Side-chain replacements in a minibinder against a bacterial peroxiredoxin

A cysteine at the beginning of a helix, the residue with which peroxiredoxins reduce peroxides, marked the site studied here. The target was a bacterial thioredoxin-dependent peroxiredoxin, and the binder was a helical minibinder of 71 residues. All structures were predicted, and every effect came from a computed assessment of the interface, not from measurement.

Target sequence: MPAKGGSASGGKPKIGQKAPAINLPDQDGKNHKLSDYKGKNVLIYFYPKDDTPGCTKQACDIRDNLPKFKKLNAVVFGISKDSVDKHKKFADKYKLPFTLLSDEDLKVLKSYGVWVKKNMMGREYMGIVRTSFLINKDSKIVKIYNNVKPPLHADQVLSDLNIVL

Starting binder sequence: REPFRRPESPEERREYFAYFLRQSAEYLAELARLRRRLRRGDDEEVEAEFDDTLEAFDDLLELFMWYFFGR

Predicted structure:
Amino acid sequence: MPAKGGSASGGKPKIGQKAPAINLPDQDGKNHKLSDYKGKNVLIYFYPKDDTPGCTKQACDIRDNLPKFKKLNAVVFGISKDSVDKHKKFADKYKLPFTLLSDEDLKVLKSYGVWVKKNMMGREYMGIVRTSFLINKDSKIVKIYNNVKPPLHADQVLSDLNIVL
Amino acid sequence: REPFRRPESPEERREYFAYFLRQSAEYLAELARLRRRLRRGDDEEVEAEFDDTLEAFDDLLELFMWYFFGR
Repeated sequence: MPAKGGSASGGKPKIGQKAPAINLPDQDGKNHKLSDYKGKNVLIYFYPKDDTPGCTKQACDIRDNLPKFKKLNAVVFGISKDSVDKHKKFADKYKLPFTLLSDEDLKVLKSYGVWVKKNMMGREYMGIVRTSFLINKDSKIVKIYNNVKPPLHADQVLSDLNIVL
Repeated sequence: REPFRRPESPEERREYFAYFLRQSAEYLAELARLRRRLRRGDDEEVEAEFDDTLEAFDDLLELFMWYFFGR
């Protein structure tokens, strides 16, 4: 007799909510706390796996547009469950100058509600839904991009950043 | 190797489709190999490798279906 239960977020943060905490190492082993980025817009994009064609397209489009993000006072974090070492290899291979954060224990992925059951060819498995969160200068979520298509991602976010100004 | 852009010519479309078929075949072969290992018993590492391979294959499908049929 399921009453609707669960956490306040229902497993996923909502627009207007304070963004869940992040404290994760990047590809060089340096930790980043989301709270250290108050005063900046932050794009957090969650992606399934380093060095796959779609995830690589998404990362390369961010790379190629990084000056535009900086002009709009925006920092970009890509987050997956890949290790620091895998992120380093991925960033070196495609010359990615922005931060990739490693969430191997799945804590941030779960708090953002993006670690979900998926189904492929009849097999259920746990994986990452490609989702992005645009966070404002006060650490509040202002936009959520559900089931993002890699070729469209960077342009969509940049368009929204220009409007939010 | 840079990810593909949306193919614009018949030659690019053929090259992209050939790449897609090769990569798909590699993922399917890997899944078959891992499935045989899973039949020998419950192995968390093999199960994780299988699921990672599914995610990589899903990522390939997502991108190339968009290139060929997306808006």

Each trial altered the current lead, initially the starting binder, and was compared with it.

Trial 1 combined R to D at position 1, Y to W at 27, A to Y at 56 and L to E at 61. Binder R1 had formed a backbone hydrogen bond with target Y94, while the others had only grazed target P53, K49, T52 and M120. Computed binding hardly changed. Binder Y56 lay against target T52 and P53, D1 and W27 made no lasting contact, and E61 stayed peripheral. Small gains and losses may have cancelled.

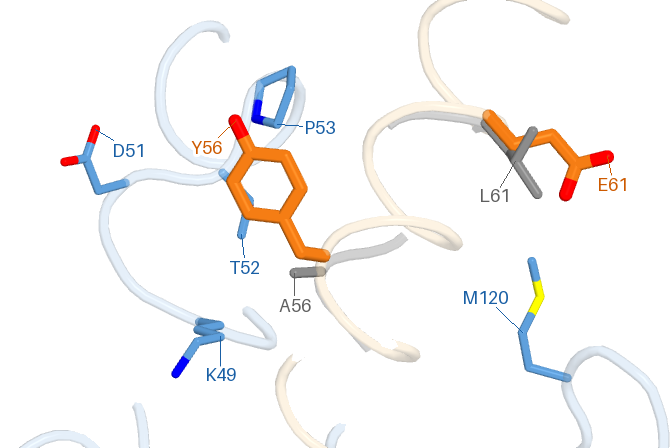
A to Y at 56 and L to E at 61 near target T52, P53 and M120, with old side chains gray, new ones orange and target residues blue. These views use one predicted model apiece and draw its polar contacts as dashes; only those that persist from model to model count as bonds in the text.

Trial 2 changed D to P at position 42, F to L at 50, D to N at 51 and E to Q at 62. Binder D42 had lain in a loop clear of the target, F50 had rested on target R123, and D51 and E62 had formed salt bridges with target R123 and R130, respectively. The predicted effect was neutral. Binder L50 still met target R123 and N51 hydrogen-bonded to it, while Q62 only brushed target R130, suggesting that neither salt bridge was essential.

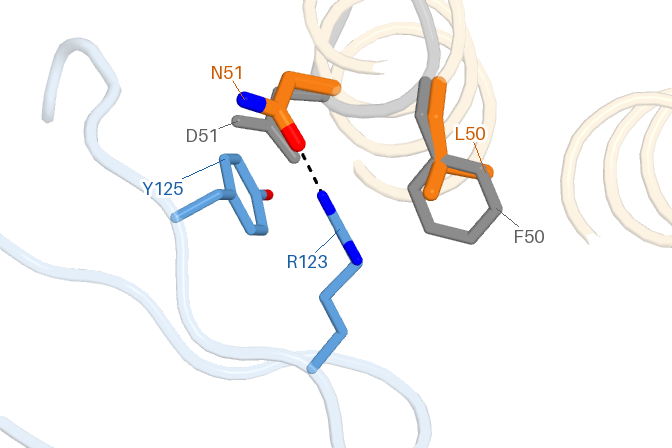
D to N at 51 and F to L at 50 beside target R123 and Y125.

In trial 3, the replacement was E to T at position 55, in the second helix. The glutamate had touched target P48 and Y125, paired with K118 and hydrogen-bonded to the I128 backbone. The change was computed to be favorable and entered the current lead. Threonine sat against target P48 and K49, and binder Y67 gained contact with target P151. A compact side chain may have fitted this target loop well enough to outweigh the lost polar bonds.

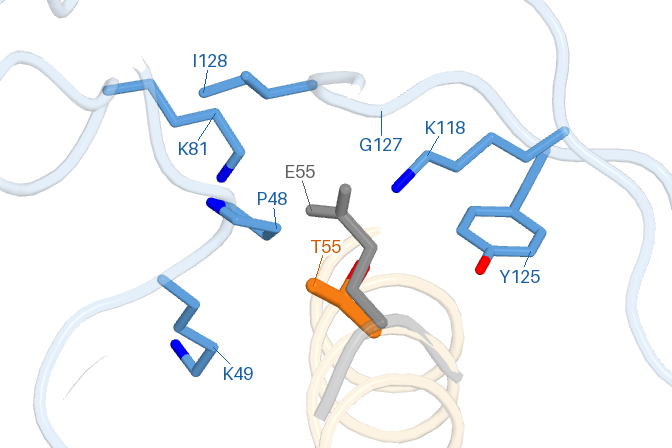
E to T at 55 among target P48, K49, K118, Y125 and I128.

Trial 4 changed F to D at position 4, in the binder's N-terminal loop, where the ring had grazed target K57. Computed binding went down. The aspartate made a backbone hydrogen bond with that lysine, but binder E2 lost its salt bridge to target R63, and binder Y67 left target P151. The cost probably lay in these indirect losses.

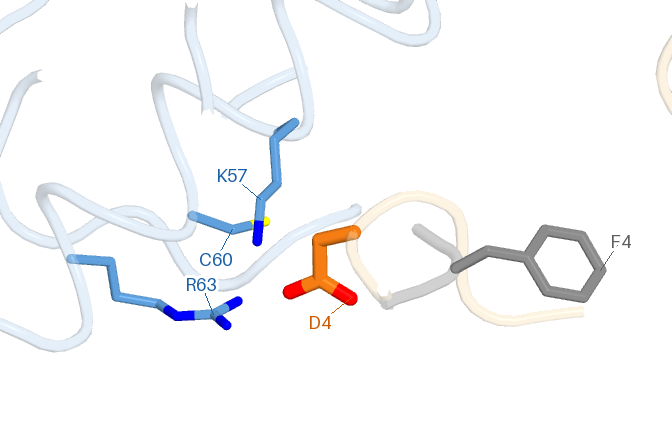
F to D at 4 near target K57, C60 and R63, with the old binder laid onto the new pose.

Trial 5 joined F to L at position 50, D to E at 59, L to M at 63 and W to F at 66. Binder D59 had hydrogen-bonded to target T52 and the backbone of G54 and C55, the reactive cysteine, and had paired with target R130. Binder F50 had touched target R123, L63 target P53, G54 and P151, and W66 target K149, P151 and L152. The calculation disfavored the set. Binder E59 kept the polar bonds, L50 and F66 kept their partners, and M63 added target K57 and P150. No lost interaction clearly explained the result, although the longer acid may have fitted awkwardly.

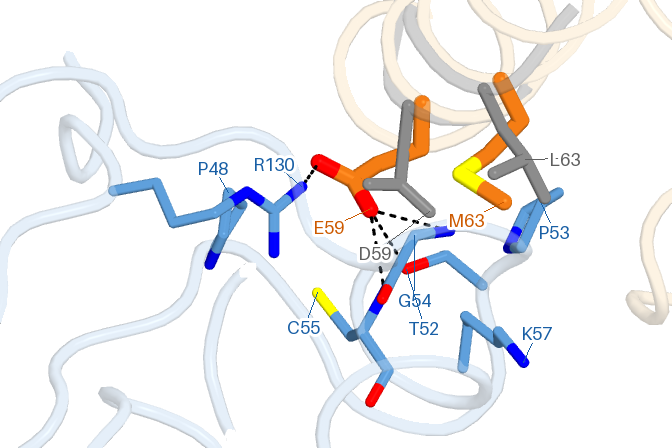
D to E at 59 and L to M at 63 beside target T52, G54, C55, K57 and R130.

Trial 6 changed R to M at position 1, which had lightly touched target Y94. The calculation was indifferent. Methionine merely skimmed target K93 and Y94, as might be expected of a terminus contributing little.

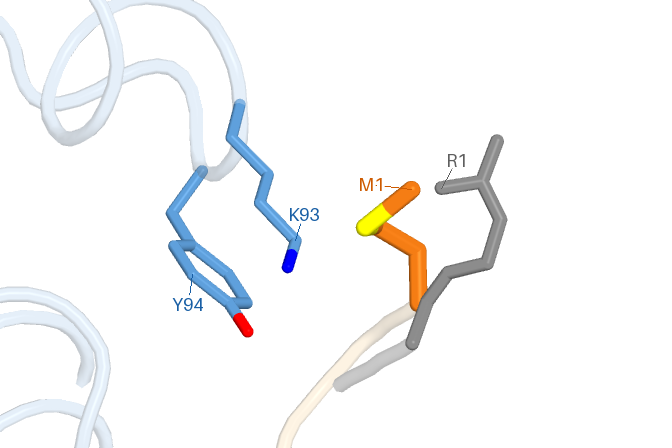
R to M at 1 near target K93 and Y94.

Trial 7 combined D to N at position 51, E to Q at 62, L to M at 63 and W to F at 66. The two acids had paired with target R123 and R130, while the leucine and tryptophan had covered the patch around target P53 and P151. The predicted effect was positive, and all four replacements were carried forward. Binder M63 extended to target K57 and P150, F66 retained the tryptophan's partners, and Q62 made no steady contact. Target R123 gained a hydrogen bond with binder N51 and a salt bridge with binder E47. Flexible methionine may have followed the proline-rich surface better, but no replacement was isolated. Since M63 and F66 had also appeared in trial 5, suspicion for that result shifted toward binder E59.

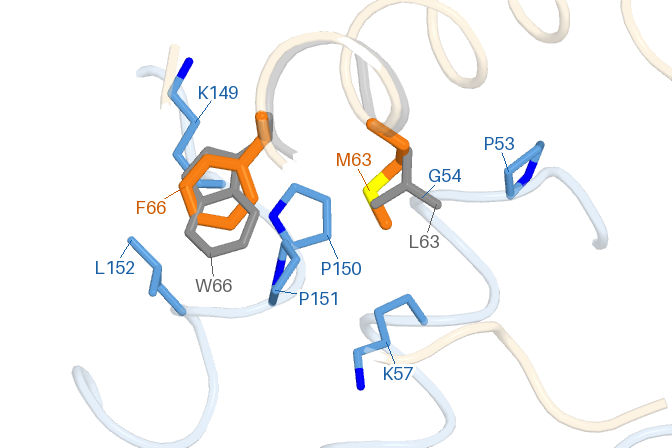
L to M at 63 and W to F at 66 against target P53, K57, P150, P151 and L152.

Trial 8 changed F to H at position 66, whose ring had lain on target K149, P151 and L152. Expected affinity stayed about level. Histidine kept all these partners, although binder E47 lost its bridge to target R123. The position apparently accepted a more polar ring.

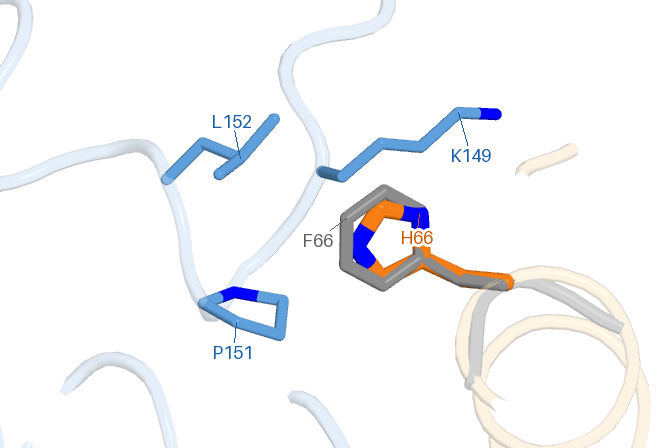
F to H at 66 beside target K149, P151 and L152.

In trial 9, the replacement was E to P at position 2, the salt-bridge partner of target R63. It was expected to reduce affinity. The new proline found no stable contact, and neighboring binder P3 came away from target T56, K57 and C60. The glutamate had probably tethered the loop, though proline's restricted backbone could also have displaced it.

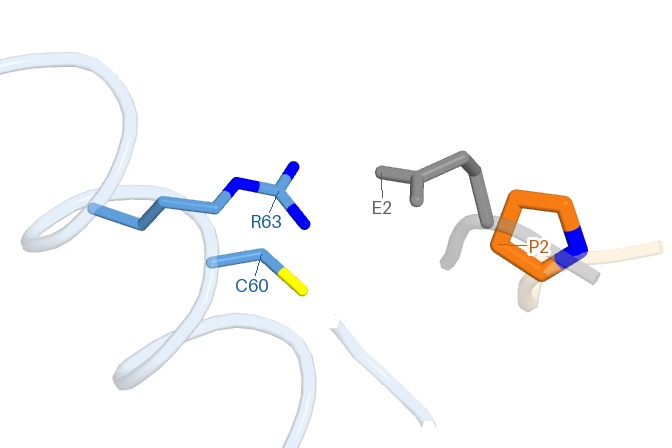
E to P at 2 near target C60 and R63.

Trial 10 changed L to M at position 61, a second-helix residue that had only brushed target M120. Computed binding held steady. Methionine made equally slight contact, which suggested a position at the margin of the interface.

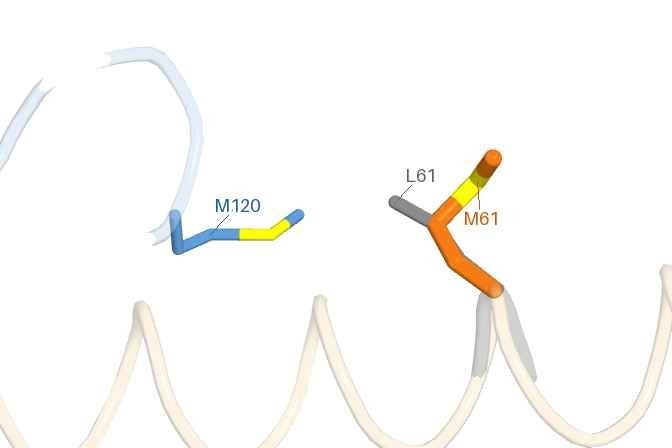
L to M at 61 near target M120.

Trial 11 brought together R to M at position 1, Y to W at 19, F to L at 50 and D to E at 58. The first two residues had grazed target Y94 and P53, and the others had rested on target R123 and M120. The combination was computed to be unfavorable. Binder E58 formed a salt bridge with target K118 and a hydrogen bond with target Y125, while the other new residues made little or no contact. The binder's N-terminal loop shifted toward target P53 and lost its bridge to target R63, which may have outweighed the new bonds.

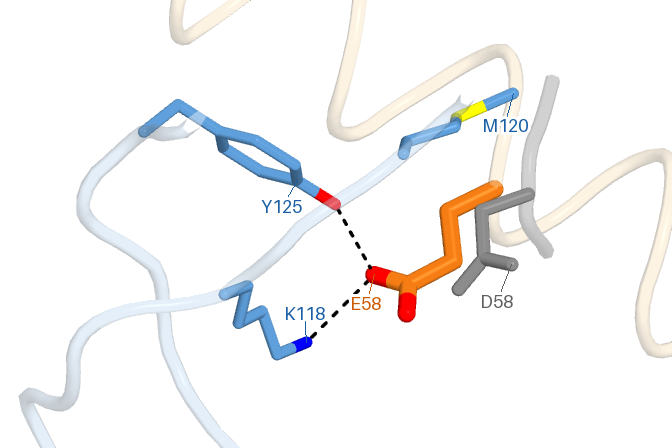
D to E at 58 among target K118, M120 and Y125.

Trial 12 changed R to L at position 71, the binder's C terminus, which had skimmed target K149. The predicted effect was negligible. Leucine made a backbone hydrogen bond with that lysine, a gain perhaps offset as binder R35 approached the like charge of target R123.

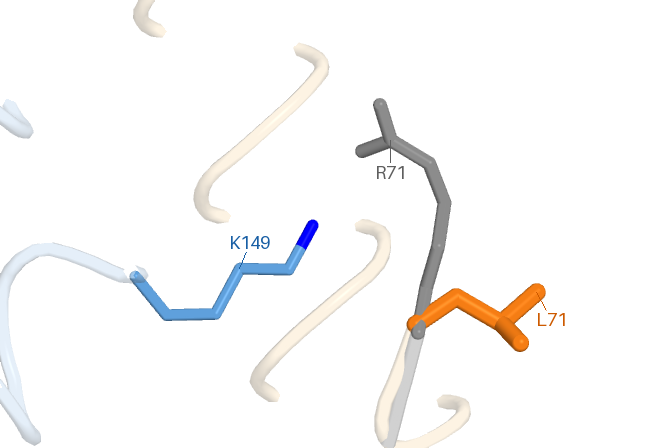
R to L at 71 beside target K149.

Trial 13 combined E to Y at position 2, R to M at 5, D to A at 59 and L to P at 60. Binder E2 had paired with target R63, R5 had grazed target K57, D59 had held the polar network around target C55, and L60 had covered target P53. Computed binding went down sharply, and the binder could not be placed reliably, so no new contacts could be assigned. Removing both acids and putting proline into a helix were each plausible causes.

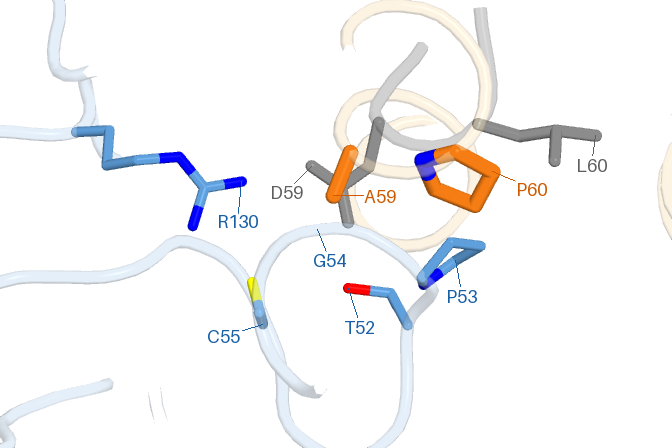
D to A at 59 and L to P at 60 near target T52, P53, C55 and R130, with the variant laid onto the earlier pose.

Trial 14 changed P to F at position 7, A to S at 56, D to E at 58 and R to L at 71. Binder P7 had made no steady contact, A56 and D58 had touched target T52 and M120, and R71 had brushed target K149. The predicted effect was negative. Binder S56 bonded to target K49, E58 to target K118 and Y125, and L71 to target K149, while F7 stayed free. As in trial 11, however, binder E2 left target R63 and binder P3 left target T56 and K57. Added polar bonds again seemed not to repay a displaced loop.

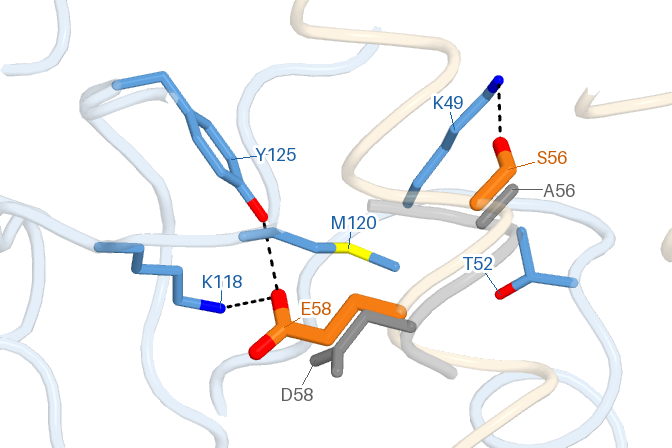
D to E at 58 and A to S at 56 among target K49, T52, K118, M120 and Y125.

In trial 15, the replacement was Y to M at position 67, late in the second helix, where the ring had lain against target P151. The calculation strongly disfavored it. Methionine scarcely reached the proline. Aromatic faces stack well on proline rings, and a flexible chain probably could not supply the same support.

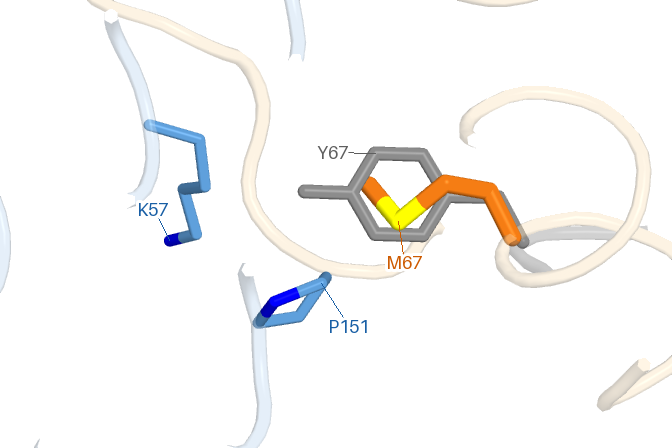
Y to M at 67 near target K57 and P151.

Trial 16 changed D to V at position 59. The aspartate had bonded to target T52, R130 and the backbone of G54 and C55. The replacement was expected to reduce affinity greatly. Valine touched target P48 and G54 but made none of these bonds. Backbone amides at the start of a helix, together with an arginine, form a natural site for an anion, which a nonpolar side chain presumably left unsatisfied.

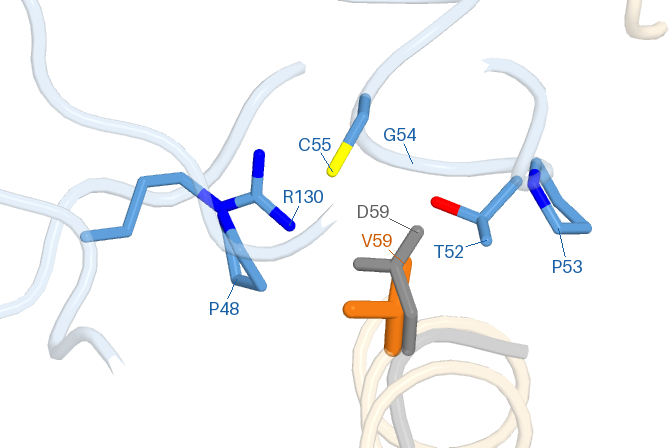
D to V at 59 among target P48, T52, G54, C55 and R130.

Trial 17 joined Y to F at position 19, N to R at 51, L to A at 54 and D to A at 59. Binder Y19 had grazed target P53, N51 and L54 had lain along target M120, R123 and Y125, and D59 had occupied the site beside target C55. The set was computed to be highly unfavorable. Binder A59 lost the polar network, A54 lost target R123, F19 made no lasting contact, and R51 approached the positive charge of target K81. The bridge to target R63 also disappeared. Given trial 16, losing the aspartate may have sufficed, although the other changes could have contributed.

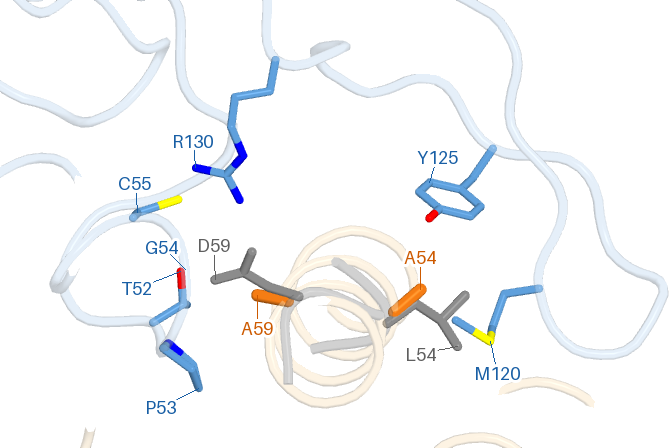
D to A at 59 and L to A at 54 near target T52, C55, M120, Y125 and R130.

Trial 18 changed F to Y at position 4, which had lightly touched target K57. Computed binding was essentially unaltered. Tyrosine made the same glancing contact, while binder L61 settled on target M120 and binder N51 lost its hydrogen bond to target R123. Unlike aspartate in trial 4, another aromatic residue apparently preserved the loop's arrangement.

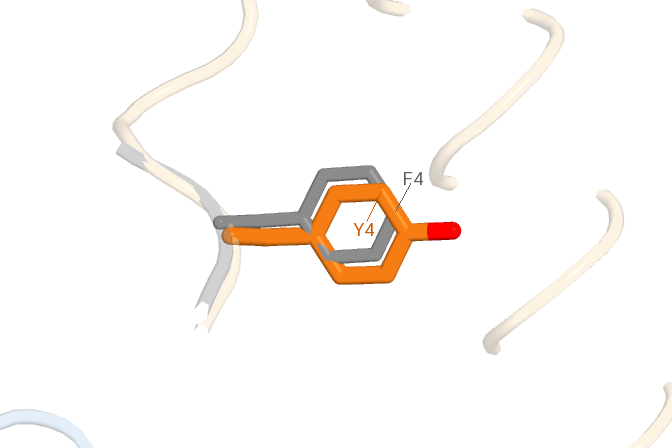
F to Y at 4, with no target residue close enough to be drawn.

Trial 19 combined L to P at position 54, F to E at 57, Y to R at 67 and R to H at 71. Binder L54 and F57 had together covered target M120, M121, R123 and Y125, Y67 had rested on target P151, and R71 had skimmed target K149. The predicted effect was strongly negative, and no dependable arrangement of the complex emerged. Losing the tyrosine had already been costly alone, and a helical proline and a charge facing the target methionines probably added to the damage.

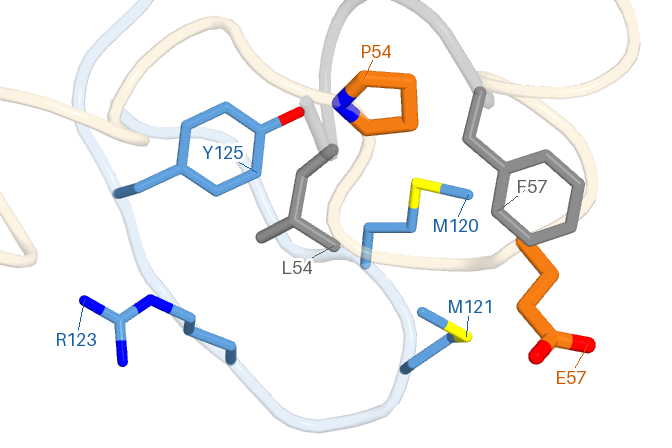
L to P at 54 and F to E at 57 near target M120, M121, R123 and Y125, with the variant laid onto the earlier pose.

The best design overall was the one from trial 7, carrying E to T at position 55, D to N at 51, E to Q at 62, L to M at 63 and W to F at 66. The calculation favored it far above the starting binder, and its interface was predicted with confidence.

Final binder sequence: REPFRRPESPEERREYFAYFLRQSAEYLAELARLRRRLRRGDDEEVEAEFNDTLTAFDDLLQMFMFYFFGR

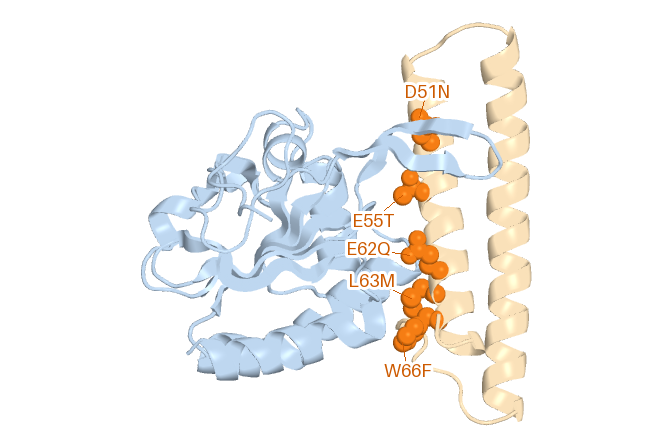
The whole final complex, with the target pale blue, the binder pale orange and side chains that differ from the start as orange spheres.

Taken together, the predictions favored a binder with aspartate at position 59, facing target T52, R130 and the backbone of G54 and C55, and with tyrosine at 67 against target P151. Single replacements at either position carried large computed penalties. They also favored a compact threonine at 55 beside target P48, and glutamate at 2 to pair with target R63, followed by proline at 3 and an aromatic residue at 4. Less direct evidence supported methionine at 63, a ring at 66, and hydrophobic residues at 54, 57 and 60 over target M120, M121 and P53. Binder positions 1, 61 and 71 tolerated the single replacements tried, and 51 and 62 did not need a charge. The calculation disfavored a nonpolar residue at 59, a flexible chain in place of the ring at 67, and changes that loosened the N-terminal loop, even when they added polar bonds elsewhere. Glutamate at 58 or 59 and proline within the second helix also seemed best avoided, although these were tested only in combinations.